A tryptophan on a helix of the target, a DUF3000 domain-containing protein from Micrococcales, sits beside an exposed strand edge where an 84-residue minibinder docks. The structures here are generated by a model, and every effect on binding is predicted from them rather than measured.

The target sequence is MLLYDPMEPEPWGGRFRIVCFAQAPLETDIGLDPFLADVAWSWLVDALDARGANYVAASGTATKILSTGFGELARQGDGAQIELRASWTPLDAGIAAHVEGWSELLCMLAGLPPRSEGVTALPRRRSDRG

The starting binder is MRTLRAEITRRRLSDDFYAVTINLYIDGNVSFTMAFLIADDDDDPDRIDDLLRTVIETVRRLAERLGAELAMTISFAISRSASQ

In silico complex, binder last:
């Protein structure tokens, strides 16, 4: 749902807010990274800032979803996802920077590496012994 | 290789404003939605066309960067007072 803001940024002629929702699957070890949510938020903010997007009142949440299968074999069912919800208020008519900024976030989510330095200590447990 | 499916819709919400929504799906499992609520009281039909053009170009560039096949759907015509 869009938020309508009567305090309009004049250049675009619209009193509006940009609302984004992004969802991507993750490798399970990345889903255990305690810094993942902070990293995802930083990607969005950095992508917008690097493109010179002018905005205020950025807010959002990053939610990690870890799922574990039970019973039948849910061995391939174990999974992790990240959901990023974000919104911000553009200050001028430079909407291209906002659109390109979120497309950069999508590229990062689609190519996110499966490793996390916070947990490289070792997967000492072993699934490879199977 | 990869696929990018994009759906761009425009819907009038009231006499005073409408929404432009972009939904993207990459490989069927990464999804993204961005929505703009646009006030119609200082309507400039060229401004709406510019928004749509910018979105379409950005989606095309995104597909190129991802090496993805692009399927794009635009669900309705742009409404303009000058076209009446």
């Amino acid at each position: 749902m869009l938020l309508y803001d009567p305090m309009e940024p004049e250049p675009w002629g619209g009193r509006f807010r940009i609302v984004c929702f992004a969802q991507a699957p993750l490798e399970t070890d990345i889903g255990l990274d305690p810094f993942l949510a902070d990293v995802a938020w930083s990607w969005l903010v950095d992508a917008l800032d690097a493109r010179g997007a002018n905005y205020v009142a950025a807010s959002g949440t990053a939610t990690k979803i870890l799922s574990t299968g039970f019973g039948e074999l849910a061995r391939q069912g174990d999974g992790a996802q990240i959901e990023l919800r974000a919104s911000w208020t553009p200050l001028d008519a430079g909407i291209a920077a906002h659109v390109e900024g979120w497309s950069e976030l999508l590229c990062m989510l689609a190519g996110l590496p499966p490793r996390s330095e916070g947990v490289t200590a070792l997967p000492r447990r072993r699934s490879d012994r199977g | 290789m990869r696929t990018l499916r994009a759906e761009i819709t425009r819907r009038r919400l009231s006499d005073d404003f409408y929404a432009v929504t972009i939904n993207l799906y990459i490989d069927g499992n990464v999804s993204f939605t961005m929505a703009f609520l646009i006030a119609d009281d200082d309507d400039d039909p060229d401004r709406i066309d510019d928004l749509l053009r910018t979105v379409i170009e950005t989606v095309r560039r995104l597909a190129e960067r991802l090496g993805a096949e692009l399927a794009m759907t635009i669900s309705f015509a742009i409404s303009r007072s000058a076209s009446q």

The binder's third strand pairs through its backbone with the target's Val19, Phe21 and Gln23, while its helix lies along the target helix bearing that tryptophan, Trp102. Each variant is made from the best design so far, the reference, and compared with it. Mutated residues belong to the binder, and the residues they touch belong to the target.

What does V30I+F32M+A35T+T58I do to the starting design? Val30 touches the target's Ala24, Phe32 lies among Ala22, Trp102, Leu105 and Leu106, Ala35 pairs with Val19, and Thr58 meets Val99 and Glu100. The modelled interface improves, and this becomes the reference. The old contacts persist, while Ile30 adds Ala110 and Ile58 adds Ala96. Wider nonpolar coverage may help, though no single mutation can take the credit.

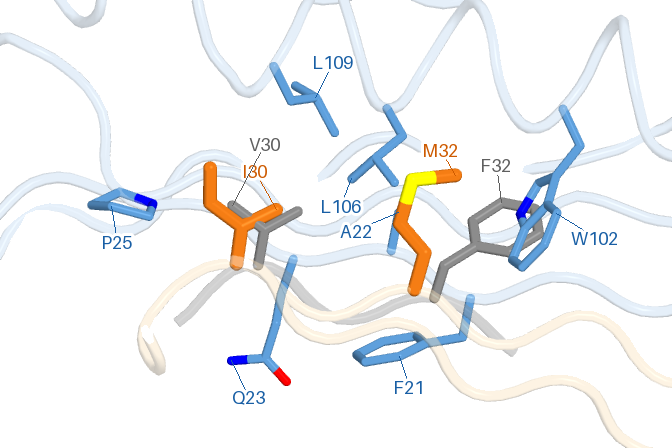
F32M and V30I near the target's Ala22, Trp102, Leu106 and Leu109, with old side chains in gray, new ones in orange and target residues in blue. These views use one predicted model apiece and draw its polar contacts as dashes; the text goes by what most predictions agree on, which may be fewer bonds.

How does M34L fare, where methionine fills a pocket of the target's Ile18, Cys20, Trp88, Val99 and Trp102? Predicted binding is improved, so Leu34 is kept. It touches the same residues, and the binder's Met32 now reaches Leu109. Leucine probably fills the pocket with less flexibility to give up.

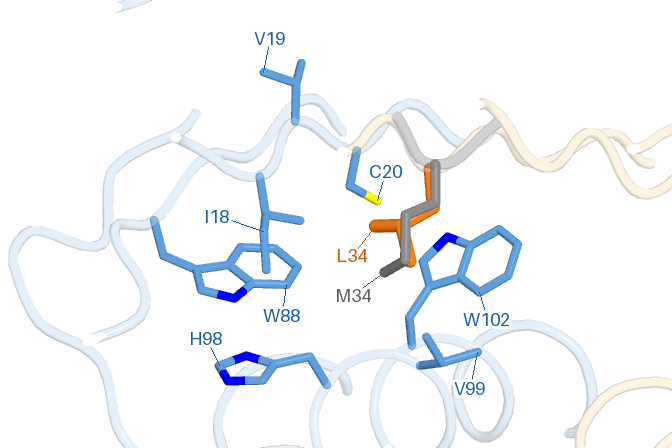
M34L among the target's Ile18, Cys20, Trp88, Val99 and Trp102.

And what of F36L+L51I+I58L+L66F? Phe36 contacts the target's Ile18, Ile95 and Val99, Leu51 meets Ile95, Ile58 spans Ala96, Val99 and Glu100, and Leu66 touches Cys107. The modelled interface deteriorates, and the reference stands. Phe66 gains neighbors, but Leu36 loses Val99, Leu58 loses Ala96, and the binder's Leu34 leaves Trp88. Looser central packing may outweigh gains at the rim.

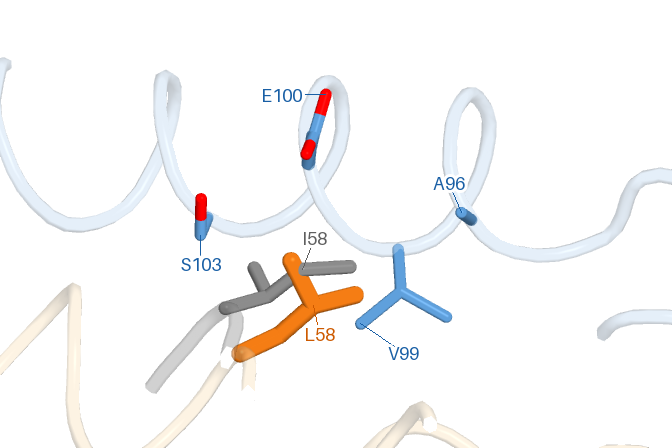
I58L beside the target's Ala96, Val99, Glu100 and Ser103.

What happens with L66Y alone, at the leucine resting on the target's Cys107? Predicted binding is sharply reduced. Tyr66 still touches Cys107, but the binder's Ile30 loses Leu109 and its Leu62 loses Leu106. The bulky ring may disturb how the helices settle together.

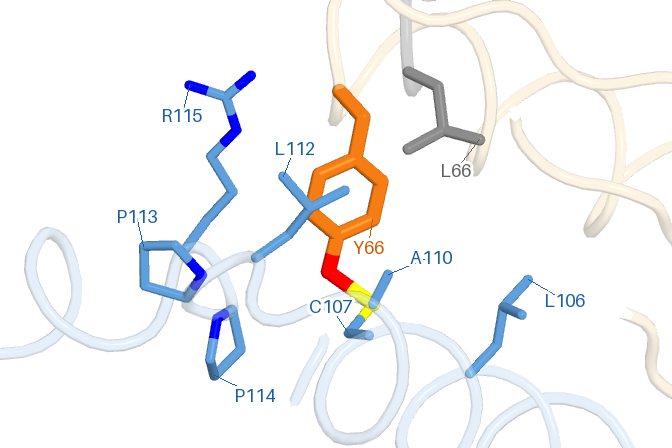
L66Y near the target's Leu106, Cys107, Ala110 and Leu112.

Does I22V+N29M+S31H+T33R make a difference? Ile22 touches the target's Val99 and Trp102, Asn29 meets Pro25, and Ser31 and Thr33 pair with Gln23 and Phe21. Predicted binding is essentially unchanged, and the reference stays. His31 and Arg33 both lie against Phe21 with the pairing intact, while Val22 loses Val99. Gains and losses may cancel.

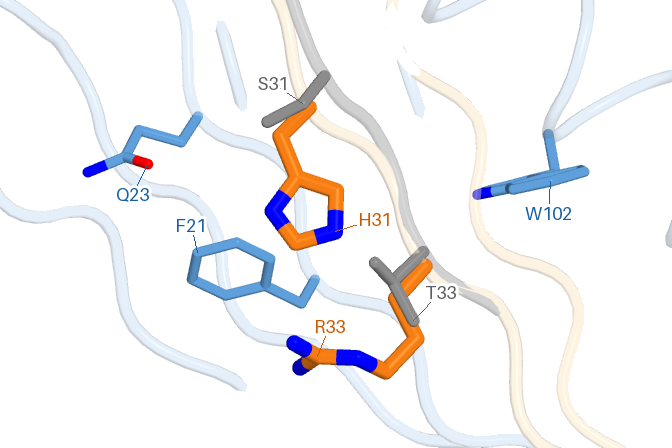
T33R and S31H by the target's Phe21, Gln23 and Trp102.

Where does L4F lead, given that Leu4 only grazes the target's Leu106? The modelled interface deteriorates. Phe4 finds no lasting partner, and the binder's Ile30 and Leu66 lose Leu109 and Cys107. The ring perhaps displaces its neighbors instead of reaching the target.

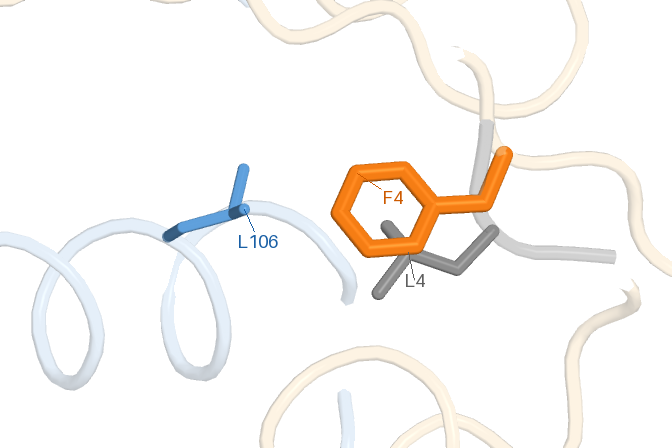
L4F and the target's Leu106.

What follows from R2Y+L34Y+T35I+D41Y? Arg2 hydrogen-bonds to the backbone of the target's Ala110, Leu34 fills the pocket, Thr35 pairs with Val19, and Asp41 has no stable contact. Predicted binding falls steeply. Tyr2 trades its hydrogen bond for contact with Leu112. Tyr34 abandons Ile18 and Trp88 and hydrogen-bonds to Ser103, while the binder's Ile22 and Leu24 lose Trp102. A poor pocket fit is plausible, although the other mutations may contribute.

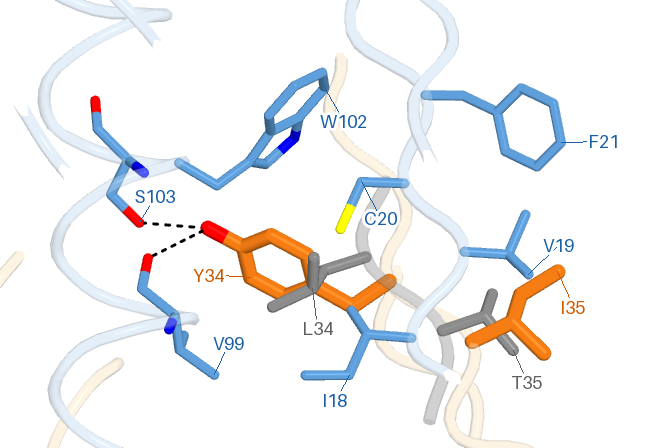
L34Y and T35I near the target's Ile18, Val19, Trp102 and Ser103.

Can T33S matter, when Thr33 pairs with the target's Phe21 through its backbone? The modelled interface improves, giving a new reference. Ser33 keeps the pairing and adds a hydrogen bond from its backbone to Trp102, and the binder's Phe17 and Leu37 now meet Phe16. Removing the methyl group may let the strand settle differently, despite some lost pairing with the target's Arg17.

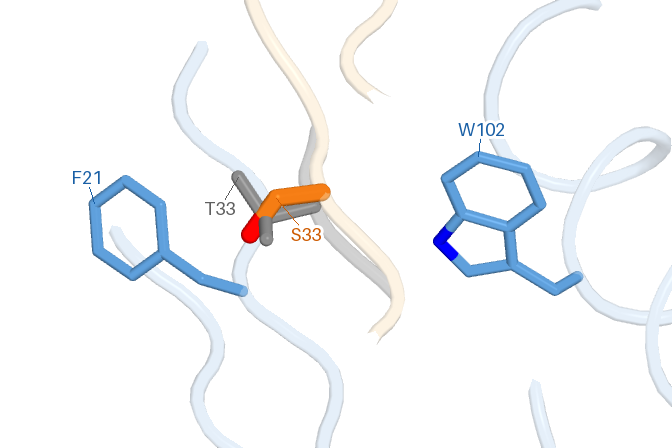
T33S beside the target's Phe21 and Trp102.

How does the pocket holding Leu34 respond to L34A? Predicted binding is reduced. Ala34 touches only the target's Trp102, and the binder's Ser33 loses its hydrogen bond to that residue. A methyl group is probably too small to fill the space.

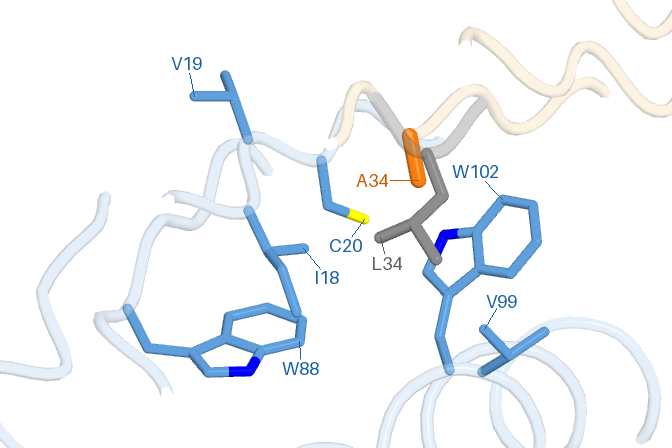
L34A with the target's Ile18, Cys20, Trp88, Val99 and Trp102.

What about I22A+N29M+T35M+R65H? Ile22 rests on the target's Val99 and Trp102, Asn29 on Pro25, and Thr35 pairs with Val19. Arg65 forms a salt bridge with Glu104 but sits near the similarly charged Arg51. The modelled interface deteriorates badly. Met35 adds side-chain contact with Val19, but Ala22 scarcely reaches Trp102, Met29 only skims Gln23 and Pro25, and His65 gives up the bridge to lie against Arg115. Thinner cover on Trp102 and the lost charge pair are both suspects.

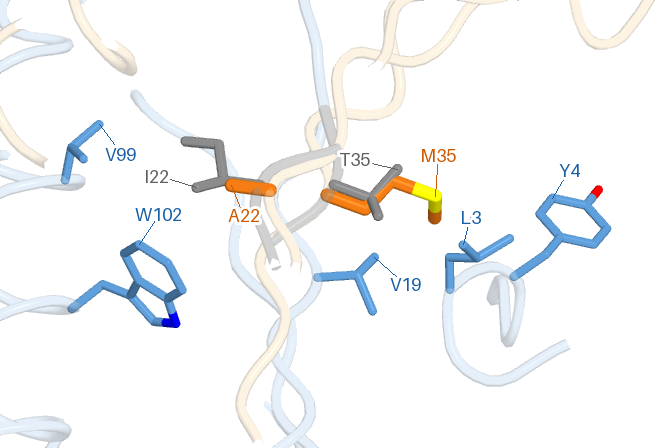
T35M and I22A near the target's Leu3, Val19, Val99 and Trp102.

What comes of L37P+L62P, replacing a strand leucine on the target's Phe16 and a helix leucine on Ser103 and Leu106? Predicted binding is improved, and both prolines enter the reference. Pro37 keeps Phe16, while Pro62 only brushes the target helix. The binder's Leu4 gains Leu106 and its Leu66 gains Ala110, but other contacts disappear. Proline usually strains helices and strands, and the contacts do not really explain this result.

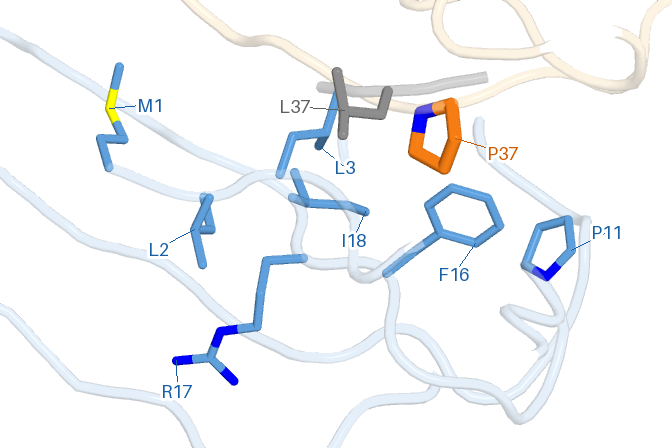
L37P near the target's Leu3, Phe16, Arg17 and Ile18.

What does F17G do, at the binder ring lying on the target's Phe16? Predicted binding is greatly reduced. Gly17 holds no contact, and the binder shifts, its Ser31 now pairing with Phe21. The ring likely anchors this end of the interface, and glycine may also loosen its strand.

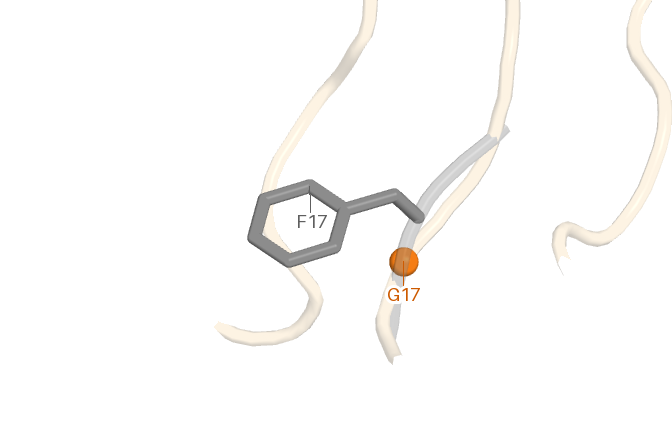
F17G, with the old binder laid onto the new pose and no target residue near enough to draw.

How does S33L+L34F turn out? Ser33 hydrogen-bonds to the target's Phe21 and Trp102, and Leu34 occupies the pocket. The modelled interface deteriorates. Leu33 preserves both backbone bonds, while Phe34 reaches Ile95 and His98 but loses Cys20. The ring may suit the pocket less well than leucine, though undoing the earlier serine mutation could also be responsible.

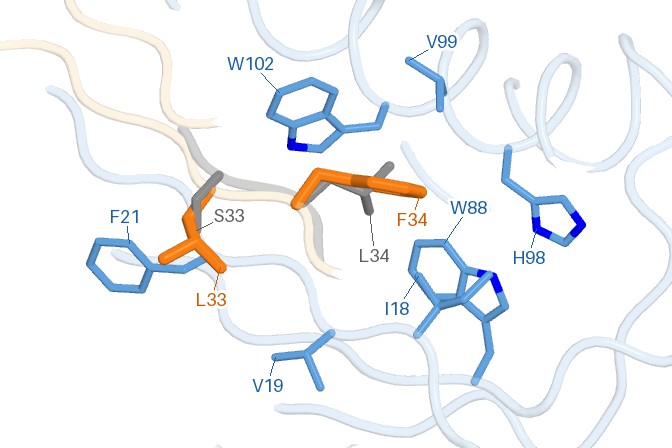
L34F and S33L among the target's Ile18, Phe21, Trp88, His98 and Trp102.

Where does R2H+F17G+S31K+D49P land? Arg2 now only skims the target's Ala110, Phe17 lies on Phe16, Ser31 pairs with Gln23, and Asp49 has no regular partner. Predicted binding drops heavily. Lys31 keeps the pairing, but His2, Gly17 and Pro49 hold nothing. Since F17G alone does similar damage, it could account for the loss.

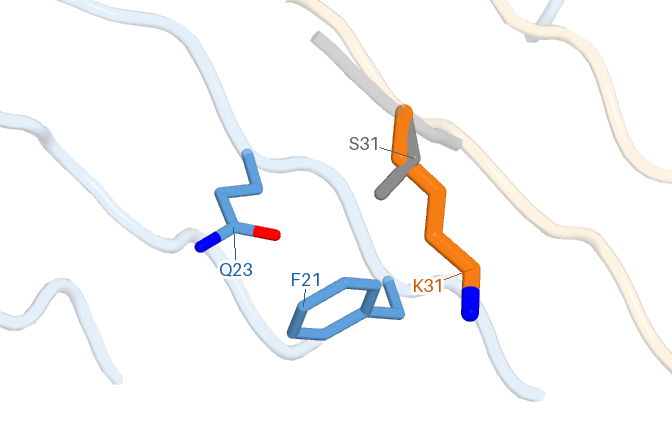
S31K beside the target's Phe21 and Gln23.

What is the effect of F17W+R61S+E64A+G67A? Phe17 touches the target's Phe16, Arg61 forms a salt bridge with Glu100, and Glu64 and Gly67 make no lasting contact. The modelled interface deteriorates severely. Trp17 spreads over Pro11, Trp12 and Phe16, but Ser61 loses the bridge and neither alanine engages the target. The missing charge pair is a plausible cause, though the larger ring cannot be cleared.

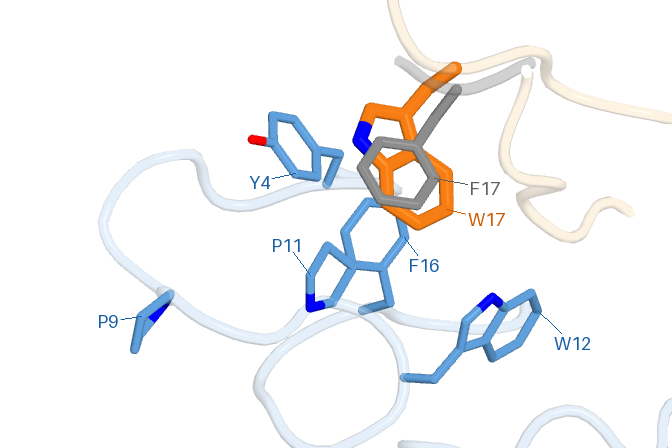
F17W near the target's Pro11, Trp12 and Phe16.

How does the binder take N29A+T35I+L51A+S81G? Asn29 meets the target's Pro25, Thr35 touches Leu3 and pairs with Val19, Leu51 grazes Ile95, and Ser81 has no stable contact. Predicted binding is drastically reduced. The model cannot place the binder with confidence, so there are no reliable contacts to explain why.

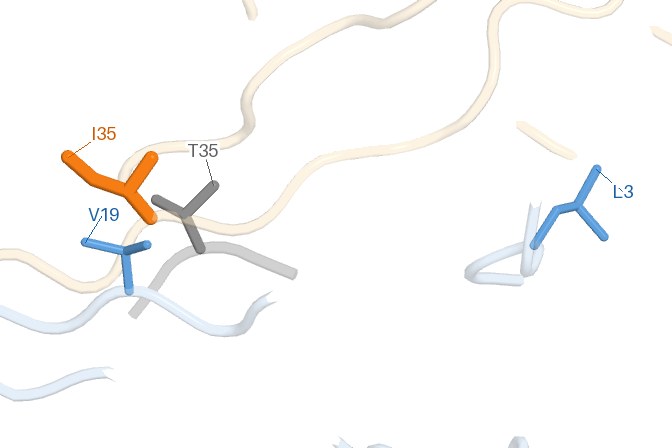
T35I with the target's Leu3 and Val19.

What does L51Q bring to that faint contact between Leu51 and the target's Ile95? Predicted binding holds about level, so the reference remains. Gln51 hydrogen-bonds to the backbone of Ala93, while the binder's Ile22 loses Val99. This peripheral position seems to tolerate a polar side chain.

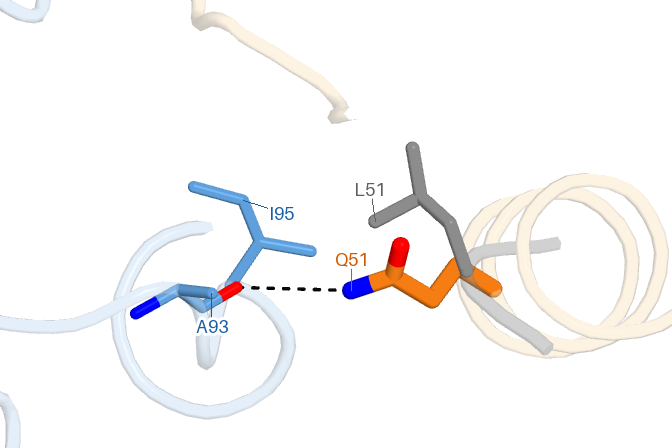
L51Q beside the target's Ala93 and Ile95.

Does A19T+E64A shift anything, with Ala19 just brushing the target's Leu3 and Glu64 lacking a partner? The modelled interface is much the same, and neither mutation is kept. Neither new residue holds a contact, suggesting that these positions contribute little directly.

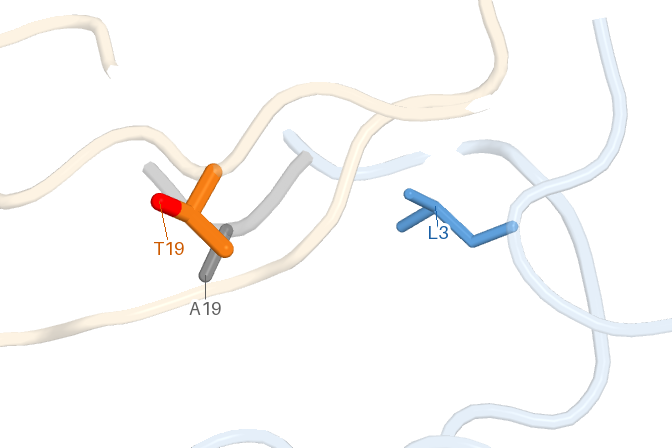
A19T and the target's Leu3.

What happens under I58S, where isoleucine covers the target's Ala96, Val99 and Glu100? Predicted binding is reduced. Ser58 retains Val99 and Glu100 and gains a backbone hydrogen bond to Ser103, but loses Ala96. That bond apparently cannot repay the lost nonpolar bulk.

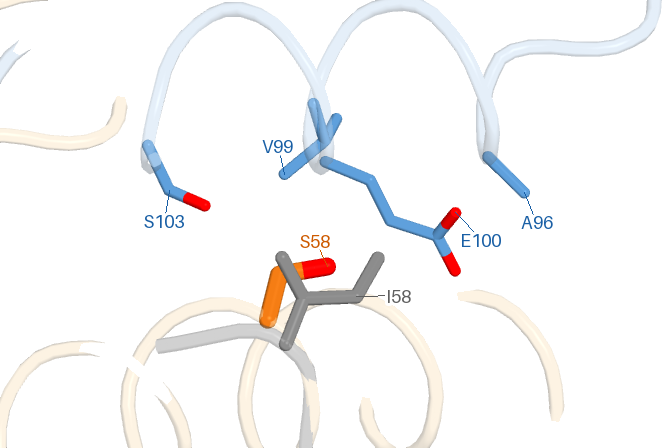
I58S beside the target's Ala96, Val99, Glu100 and Ser103.

The best design overall carries V30I+F32M+T33S+M34L+A35T+L37P+T58I+L62P. Its modelled interface is confident and far better than the starting one.

Its sequence is MRTLRAEITRRRLSDDFYAVTINLYIDGNISMSLTFPIADDDDDPDRIDDLLRTVIEIVRRPAERLGAELAMTISFAISRSASQ

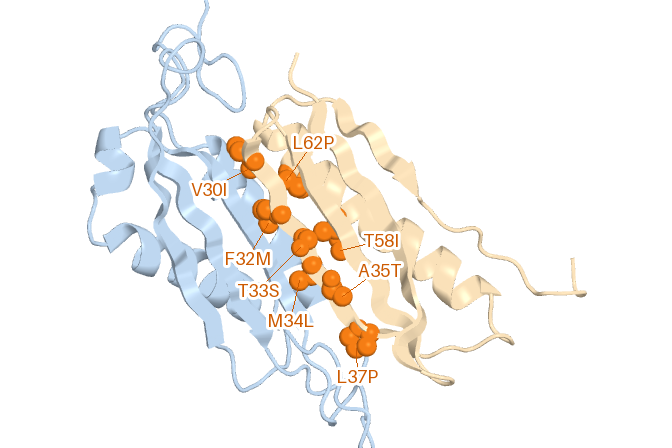
The whole final complex, with the target in pale blue, the binder in pale orange and side chains that differ from the start as orange spheres.

For this target, the predictions favor a binder strand that pairs with Val19, Phe21 and Gln23 and lays nonpolar side chains around Trp102. Binder position 34 does best with leucine in the pocket of Ile18, Cys20, Trp88 and Val99, with serine beside it at 33. Met32 and Ile30 extend the packing toward the target's Leu109 and Ala110, Ile22 and Leu24 cover Trp102, and Phe17 anchors on Phe16. On the binder helix, the favored pattern is isoleucine at 58, leucine at 66 and probably an arginine at 61 facing the target's Glu100. The two prolines are favored only as a pair and offer no general rule.

The predictions argue against shrinking binder positions 17, 34 or 58, and against phenylalanine at 4 or tyrosine at 66. Aromatic rings at 34 also look unfavorable, though they appear only alongside other mutations. Throughout, an added contact is no assurance of better predicted binding, especially when the packing around the target's Trp102 suffers.